# A nanobody against the helices of an Hpt domain-containing protein

The target is an Hpt domain-containing protein from Gammaproteobacteria, possibly just one domain of it: MTELSPRAQVLQAQLLRRYLDSIPEKLTQLADAWAVVQASAWSADSLARLKTPVHRLAGSAGSYGLEEVGLAARTLDASLKVSGPTPEQQDEIEQQLETLLCALAVAQKKT

The starting binder is a nanobody: QVQLVESGGGLVQPGRSLRLSCAASGYTISNKIMAWYRQAPGKQRELVASILPVDYTMYADSVKGRFTISRDNGKNTVYLQMNSLKPEDTAVYYCNVGLRNYWGQGTQVTVSS

Backbone model:
């Protein structure tokens, strides 16, 4: 019940390729947002700026079959709901962001 | 305790090269995010280059094609090869453990004729 026509399959592959080609921009956006978190000593505004691209990845990556990216993004997105994270929560966010960046870099290399 | 020690800075003429080193101790850098930042007088510290897990590298537009970040996991050391240096590259260069508030002391790079 899930067959795609040959034309639909080609379109889906093209959309995936465009998504994968955007990974360098996504990595840059995350790195820039993280630099602001560090510079502001974890201010609420900087965490909100980081959450935006993370939330987009959490909502989109699964649709492109990037399950590791999606899981890492959803995990980090949930952790970024807190404002004023404790040192332990900060360590978790750092680890979860590292996991997300690694998943993105791995996905990009497969293209 | 994490320590980062930058070295390799100096005074050089435009067009020359320098190689910066960042030796880490108390932290294993393999498959971690590491970065180089720089700060010129009166300016904010800016990201220059980063090396992500699986050795994915990223560069500021102003240094693309001229600078190369790398690491030697056996020496627990990150490098920044800086070619075709310009006066605009004059700054103190800092090594960073990419997602942590651990910084080295910095090494001065001065590019002047």
């Amino acid at each position: 019940m899930t067959e795609l026509s040959p034309r639909a399959q080609v379109l889906q592959a093209q959309l995936l390729r465009r998504y994968l080609d955007s990974i360098p921009e996504k990595l840059t956006q995350l790195a820039d947002a993280w630099a602001v978190v560090q510079a502001s000593a974890w201010s609420a505004d900087s965490l909100a700026r980081l959450k935006t691209p993370v939330h987009r990845l959490a909502g989109s990556a699964g649709s492109y079959g990037l399950e590791e990216v999606g899981l890492a993004a959803r995990t980090l997105d949930a952790s970024l709901k807190v404002s004023g994270p404790t040192p332990e929560q900060q360590d978790e966010i750092e680890q979860q962001l590292e996991t997300l960046l690694c998943a993105l870099a791995v996905a990009q290399k497969k293209t | 305790q994490v320590q980062l020690v930058e070295s390799g800075g100096g005074l050089v003429q435009p067009g020359r090269s320098l190689r910066l080193s960042c030796a880490a101790s108390g932290y294993t850098i393999s498959n971690k995010i590491m970065a180089w930042y720089r700060q010129a007088p009166g300016k904010q510290r800016e990201l220059v280059a980063s090396i992500l897990p699986v050795d994915y590298t990223m560069y500021a537009d102003s240094v693309k094609g001229r600078f190369t970040i790398s690491r030697d996991n056996g020496k627990n050391t990150v490098y920044l090869q800086m070619n075709s240096l310009k006066p605009e590259d004059t700054a103190v260069y800092y090594c960073n453990v990419g997602l942590r508030n651990y910084w080295g002391q910095g090494t001065q790079v001065t590019v002047s004729s």

The site is helical. From the binder's CDR2 loop, L52 rests on target L101, P53 on C102, V54 on A105 and K109, Y56 on L27, A105 and Q108, and M58 on L27. Binder I33, in CDR1, meets target E98 and L101, while binder L99, in CDR3, lies against target W34, L97 and E98. Numbering runs sequentially along each chain and follows no antibody scheme.

All structures and binding effects here are model predictions, not experimental findings. Each variant is built on the best design so far and compared with it.

## The edge of CDR3 and the CDR2 face

The binder mutation N101->D leaves predicted affinity about level. Neither asparagine nor aspartate keeps a lasting contact with the target from this CDR3 position, so the new charge has no evident partner. The starting design stays.

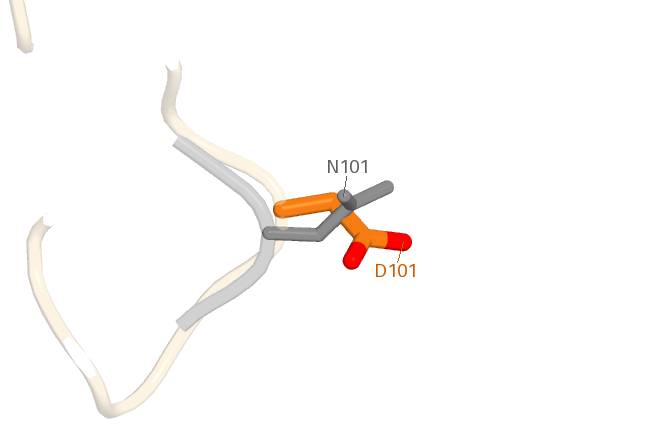
N101->D, with the old binder overlaid on the new pose, the old side chain gray and the new one orange; target residues, blue in other close-ups, are too distant to draw. The close-ups each come from a single predicted structure, whose polar contacts are dashed; the text follows the consensus of the predictions, so the two can differ.

Once L52->Y and N101->D are introduced together, the nanobody becomes a tighter binder in the prediction. In CDR2, leucine touched only target L101, whereas tyrosine spans L27, L101 and A105. Binder D101 still has no partner and did little alone, so the gain probably comes from the ring covering more nonpolar surface. Both mutations carry forward.

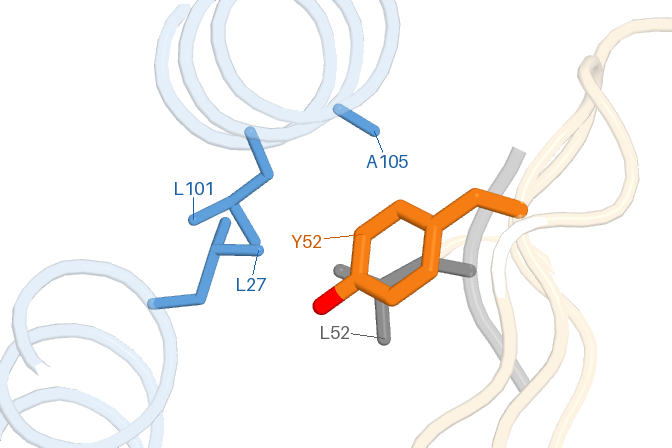
L52->Y beside target L27, L101 and A105.

Assuming the binder acquires Y56->D, the complex is expected to be far less stable. This CDR2 tyrosine lay against target L27, A105 and Q108, and with aspartate no reliable binding pose emerges. A short, charged side chain is plausibly a poor cover for a largely nonpolar patch. Y56 stays.

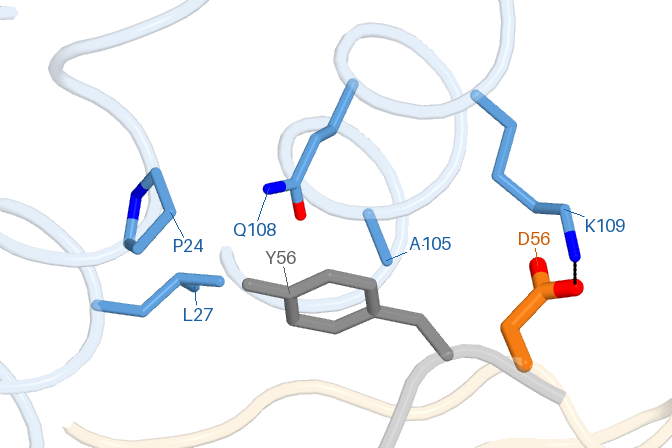
Y56->D with target P24, L27, A105, Q108 and K109.

Following P53->N and D55->S in CDR2, the nanobody is predicted to bind much less tightly. Binder P53 sat against target C102, and D55 only grazed K109. The variant cannot be placed with confidence. Losing proline's rigidity may unsettle the loop, but the two effects cannot be separated, and neither mutation is kept.

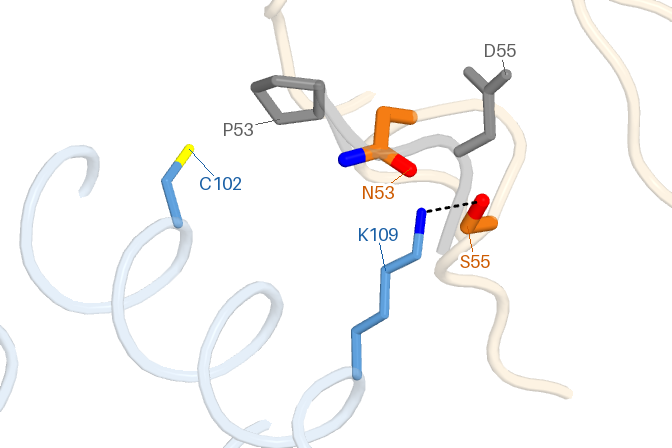
P53->N and D55->S near target C102 and K109.

## Around target E98 and Q108

The prediction for I33->Y with R100->P is that they weaken binding greatly. In CDR1, I33 made a backbone hydrogen bond with target E98 and nestled against E98, L101 and C102, while R100 in CDR3 leaned on target E94. The new arrangement is uncertain. Tyrosine could crowd the interface, or proline could distort CDR3, and both are discarded.

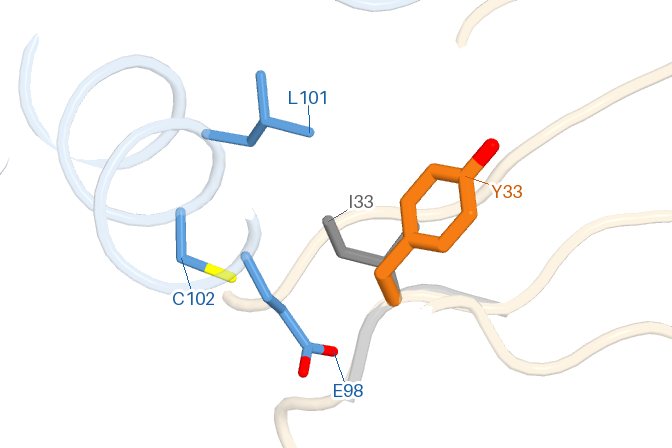
I33->Y, overlaid on the earlier design's pose, with target E98, L101 and C102.

Y56->S sends predicted affinity down. Serine forms a hydrogen bond with target Q108 but gives up the ring's packing against L27, A105 and Q108, and the backbone hydrogen bond between binder I33 and target E98 also disappears. Taken with the aspartate result, this suggests that position 56 needs bulk that a small polar group cannot supply. Tyrosine again stays.

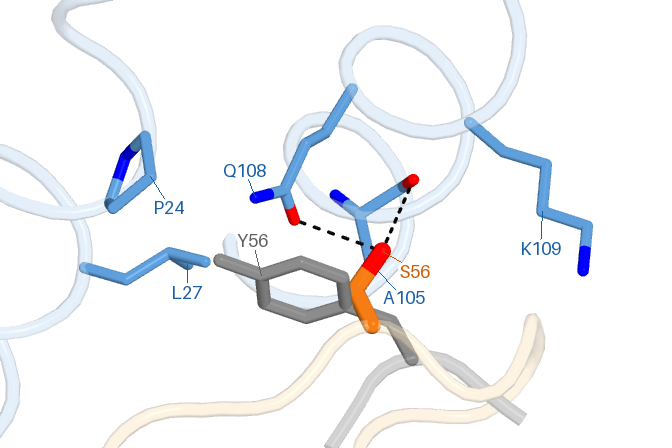
Y56->S with target P24, L27, A105, Q108 and K109.

## CDR3 and the surface near target W34

Once G98->Y is introduced in CDR3, the nanobody becomes a tighter binder in the model. Glycine scarcely reached target E98, whereas tyrosine lies against target L101. The added nonpolar contact seems to outweigh the loss of packing between binder M58 and target T28, and between binder R100 and target E94. This becomes the best design so far.

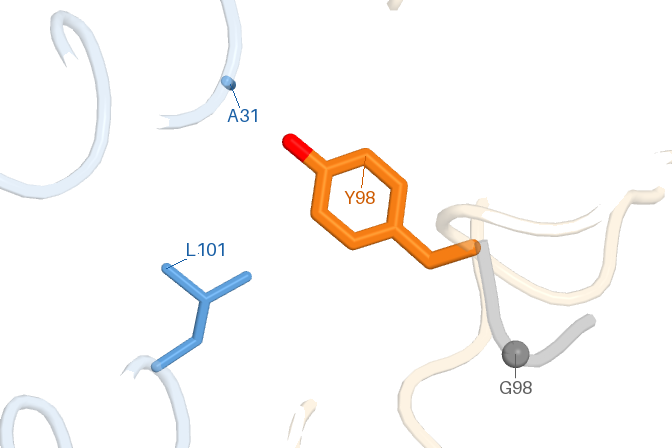
G98->Y, with the old binder overlaid on the new pose, beside target A31 and L101.

Assuming CDR3 acquires L99->S and R100->K, the modelled complex is less stable. Binder L99 made backbone hydrogen bonds with target W34 and Q38 and fitted against W34, L97, E98 and L101. Serine instead touches E94 and hydrogen-bonds to E98. At binder position 100, a salt bridge with target E98 gives way to bridges with D91 and E94.

Binder M58 and Y98 also pick up contacts with target T28 and W34, respectively. These gains apparently cannot replace what is lost, though either mutation could be responsible. Neither is kept.

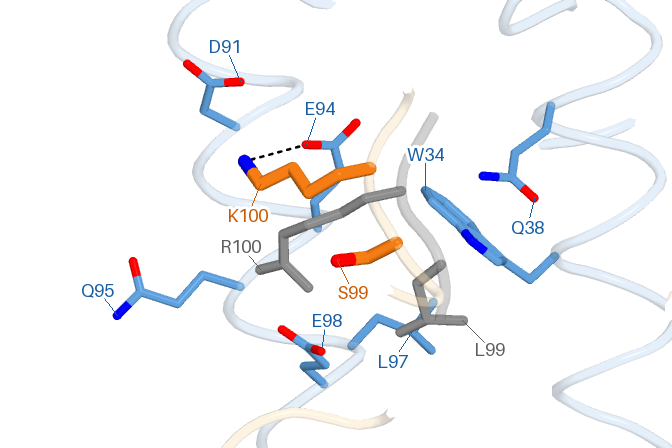
L99->S and R100->K among target W34, Q38, D91, E94, L97 and E98.

Following Y56->F in CDR2 and L99->N in CDR3, the binder is expected to hold the target far less tightly. Y56 covered target L27, A105, Q108 and K109, L99 occupied the surface by W34, and the variant has no dependable pose. Phenylalanine preserves a ring, whereas asparagine makes a nonpolar position polar. That makes position 99 the likelier cause, without proving it. Both mutations are dropped.

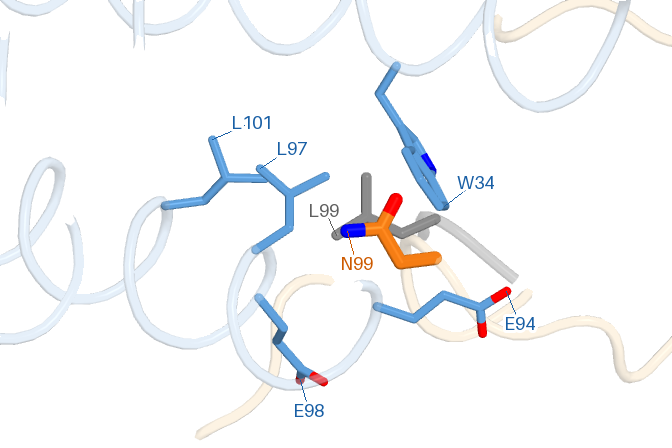
L99->N with target W34, E94, L97, E98 and L101.

## The charged residues K109 and E98 of the target

The model's estimate is that D55->E leaves binding essentially unchanged. Either acid in this CDR2 position only brushes target K109, so the extra length seems to add little. A salt bridge appears between binder K32 and target E98 without a clear benefit, and D55 is retained.

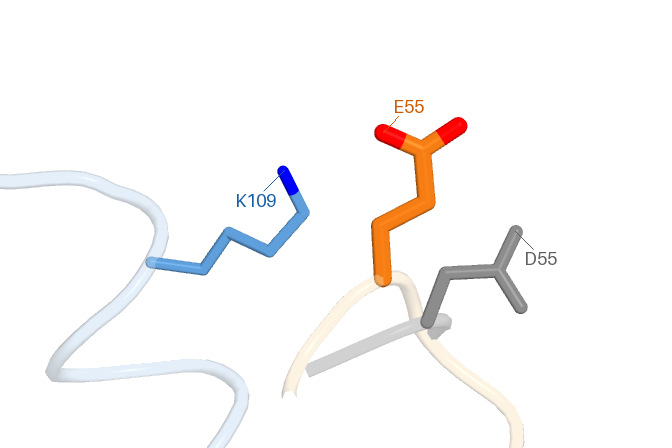
D55->E near target K109.

With K32->R, L99->V and R100->Q together, predicted affinity goes up. In CDR1, lysine hardly reached target Q95 and E98, but arginine forms a salt bridge with E98. In CDR3, Q100 hydrogen-bonds to that glutamate in place of R100's salt bridge. V99 preserves the backbone hydrogen bonds with target W34 and Q38 and the packing against W34 and E98, trading L97 and L101 for E94.

Elsewhere, binder Y52 picks up target L27 again, Y98 reaches A31, and D101 meets Q38. No single mutation can take the credit, and all three carry forward.

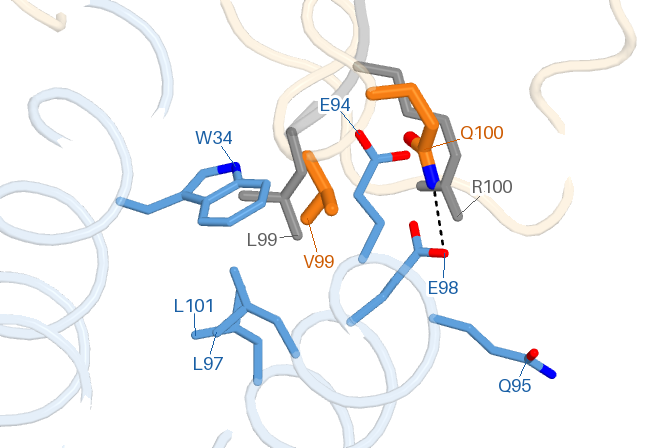
L99->V and R100->Q among target W34, E94, Q95, L97, E98 and L101.

## CDR2 across target L27 and A105

Once Y52->W is introduced, the nanobody becomes a much weaker binder in the prediction. Tyrosine fitted among target L27, L101, C102 and A105, and tryptophan yields no trustworthy pose. Since tyrosine improved on leucine, the space may suit a single ring but be too tight for a fused pair. Y52 stays.

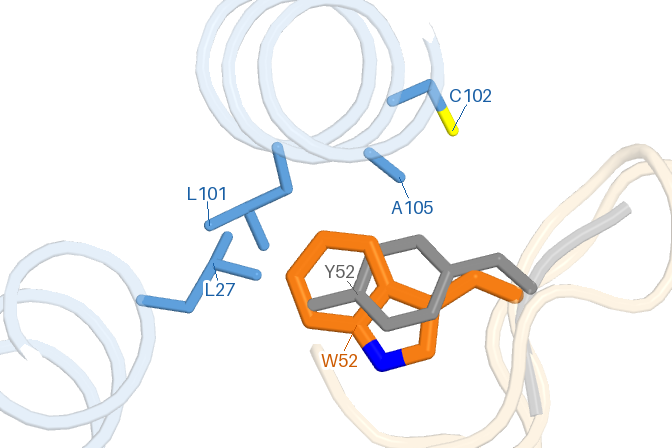
Y52->W, overlaid on the earlier design's pose, with target L27, L101, C102 and A105.

Assuming the binder acquires R32->K and V54->Q, the complex is predicted to be less stable. Lysine keeps CDR1's salt bridge with target E98. In CDR2, valine pressed against target V106 and K109 and made a backbone hydrogen bond with K109, whereas glutamine only skims C102, V106 and K109. The contacts point to position 54, although it is not tested alone. Neither mutation is kept.

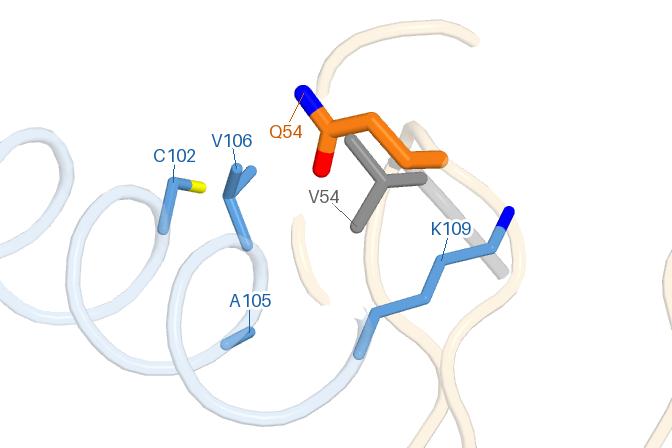
V54->Q beside target C102, A105, V106 and K109.

Following Y52->Q and Y56->L, the modelled nanobody binds far less tightly. These rings together covered the target from L27 across L101, C102 and A105 to Q108 and K109, and without them the binder's placement is unresolved. Broad aromatic surfaces probably suit this face, though each ring's share is unknown. The variant is set aside.

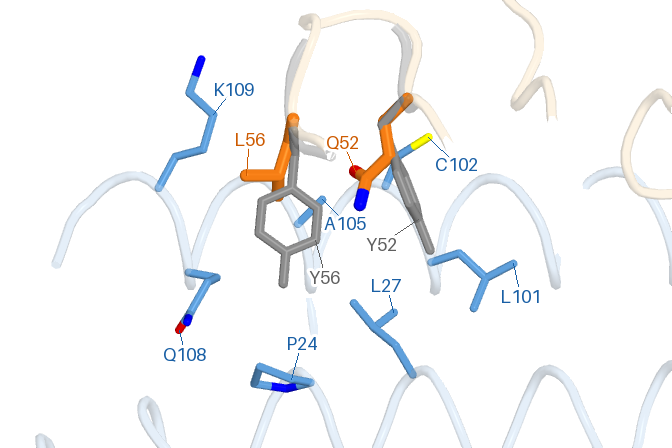
Y52->Q and Y56->L, overlaid on the earlier design's pose, with target residues including L27, L101, A105 and Q108.

The prediction for Y56->F with Y98->L is that they strengthen binding. F56 keeps the packing against target L27, A105 and Q108 but loses K109. In CDR3, L98 keeps target A31 but loses L101. These contacts do not explain the gain, and neither mutation is isolated. Still, the hydroxyl at position 56 looks dispensable, which adds to the earlier suspicion of L99->N. Both mutations enter the best design so far.

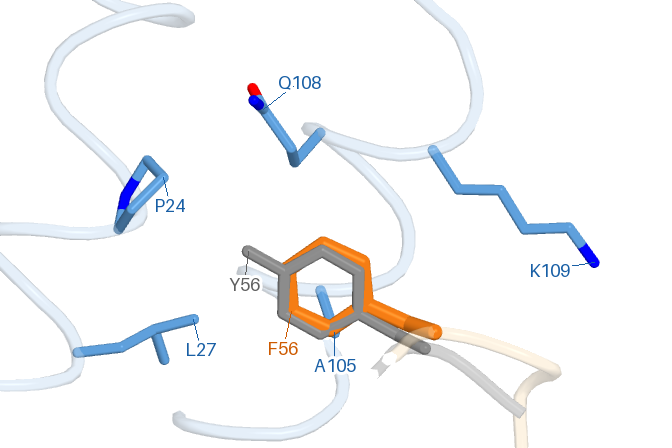
Y56->F with target P24, L27, A105, Q108 and K109.

## Along the target helix from E94 to K109

R32->Y with Y52->E sends predicted affinity sharply down. Binder R32 supplied a salt bridge to target E98, and Y52 covered L27, L101, C102 and A105. No convincing pose remains to inspect, but removing a charge partner and putting an acid on nonpolar surface could each be costly. Both mutations are rejected.

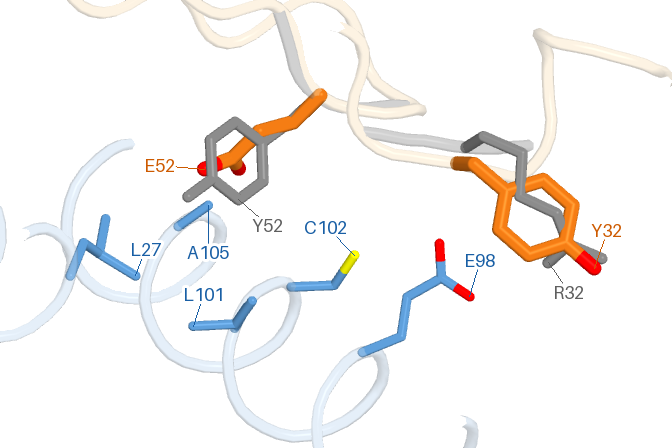
Y52->E and R32->Y, overlaid on the earlier design's pose, with target L27, E98, L101, C102 and A105.

Once R32->L and Q100->Y are introduced, the nanobody is expected to be a far weaker binder. Leucine loses the salt bridge with target E98 and finds no lasting contact, while Y100 hydrogen-bonds to E98 as glutamine did. Binder Y52 also loses target C102, and binder L98 loses A31. The missing positive charge is a plausible cause, though tyrosine's bulk may contribute. R32 and Q100 stay.

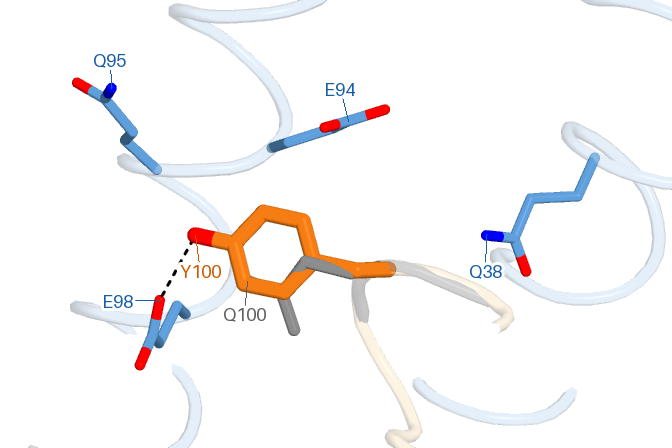
Q100->Y near target Q38, E94, Q95 and E98.

Assuming the binder acquires D55->W and V99->K, the computed complex is much less stable. In the best design so far, D55 forms a salt bridge with target K109, and V99 sits against W34, E94 and E98 with a backbone hydrogen bond to W34. The variant's pose is too uncertain to read. Tryptophan removes a complementary charge, and lysine puts a long, charged chain where compact nonpolar ones have fitted. Either could hurt, and neither is kept.

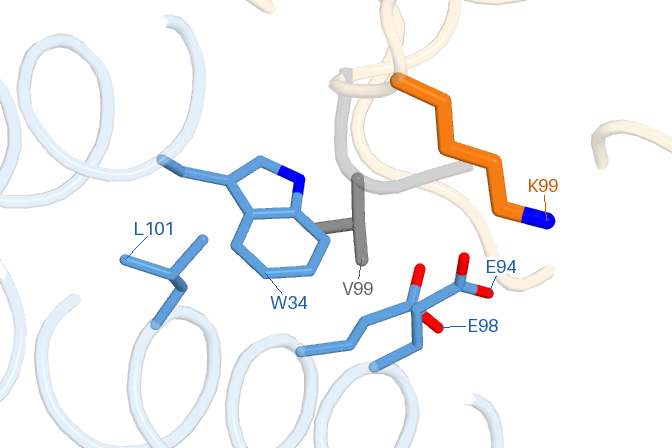
V99->K, overlaid on the earlier design's pose, with target W34, E94, E98 and L101.

## The whole interface

The best design overall is: QVQLVESGGGLVQPGRSLRLSCAASGYTISNRIMAWYRQAPGKQRELVASIYPVDFTMYADSVKGRFTISRDNGKNTVYLQMNSLKPEDTAVYYCNVLVQDYWGQGTQVTVSS

It differs from the start by K32->R, L52->Y, Y56->F, G98->L, L99->V, R100->Q and N101->D. It is predicted to bind far better than the starting nanobody, and its interface is modelled with confidence.

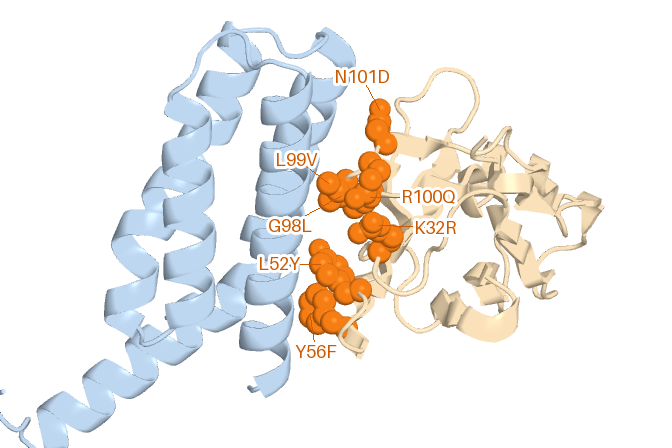
The final complex, with the target pale blue, the binder pale orange and side chains that differ from the start as orange spheres.

The predictions favor a binder that covers the target's nonpolar L27, L101, C102 and A105 with aromatic rings of moderate size: tyrosine at binder position 52 and phenylalanine or tyrosine at 56. Binder I33, P53, V54 and M58 supply the surrounding packing. In CDR3, they favor a substantial side chain such as leucine at 98, facing target A31, and valine or leucine at 99, against target W34.

Around this core, the favored design matches the target's charges. Binder R32 and Q100 offer a positive charge and a hydrogen bond to target E98, and binder D55 pairs with target K109.

The clearest things to avoid are tryptophan at 52 and small polar or acidic residues at 56. Variants with glutamine or glutamate at 52, polar residues at 53, 54 or 99, or no positive charge at 32 also fare poorly in the predictions, as does tyrosine at 33 with proline at 100. Those lessons are less certain because each comes from mutations made together.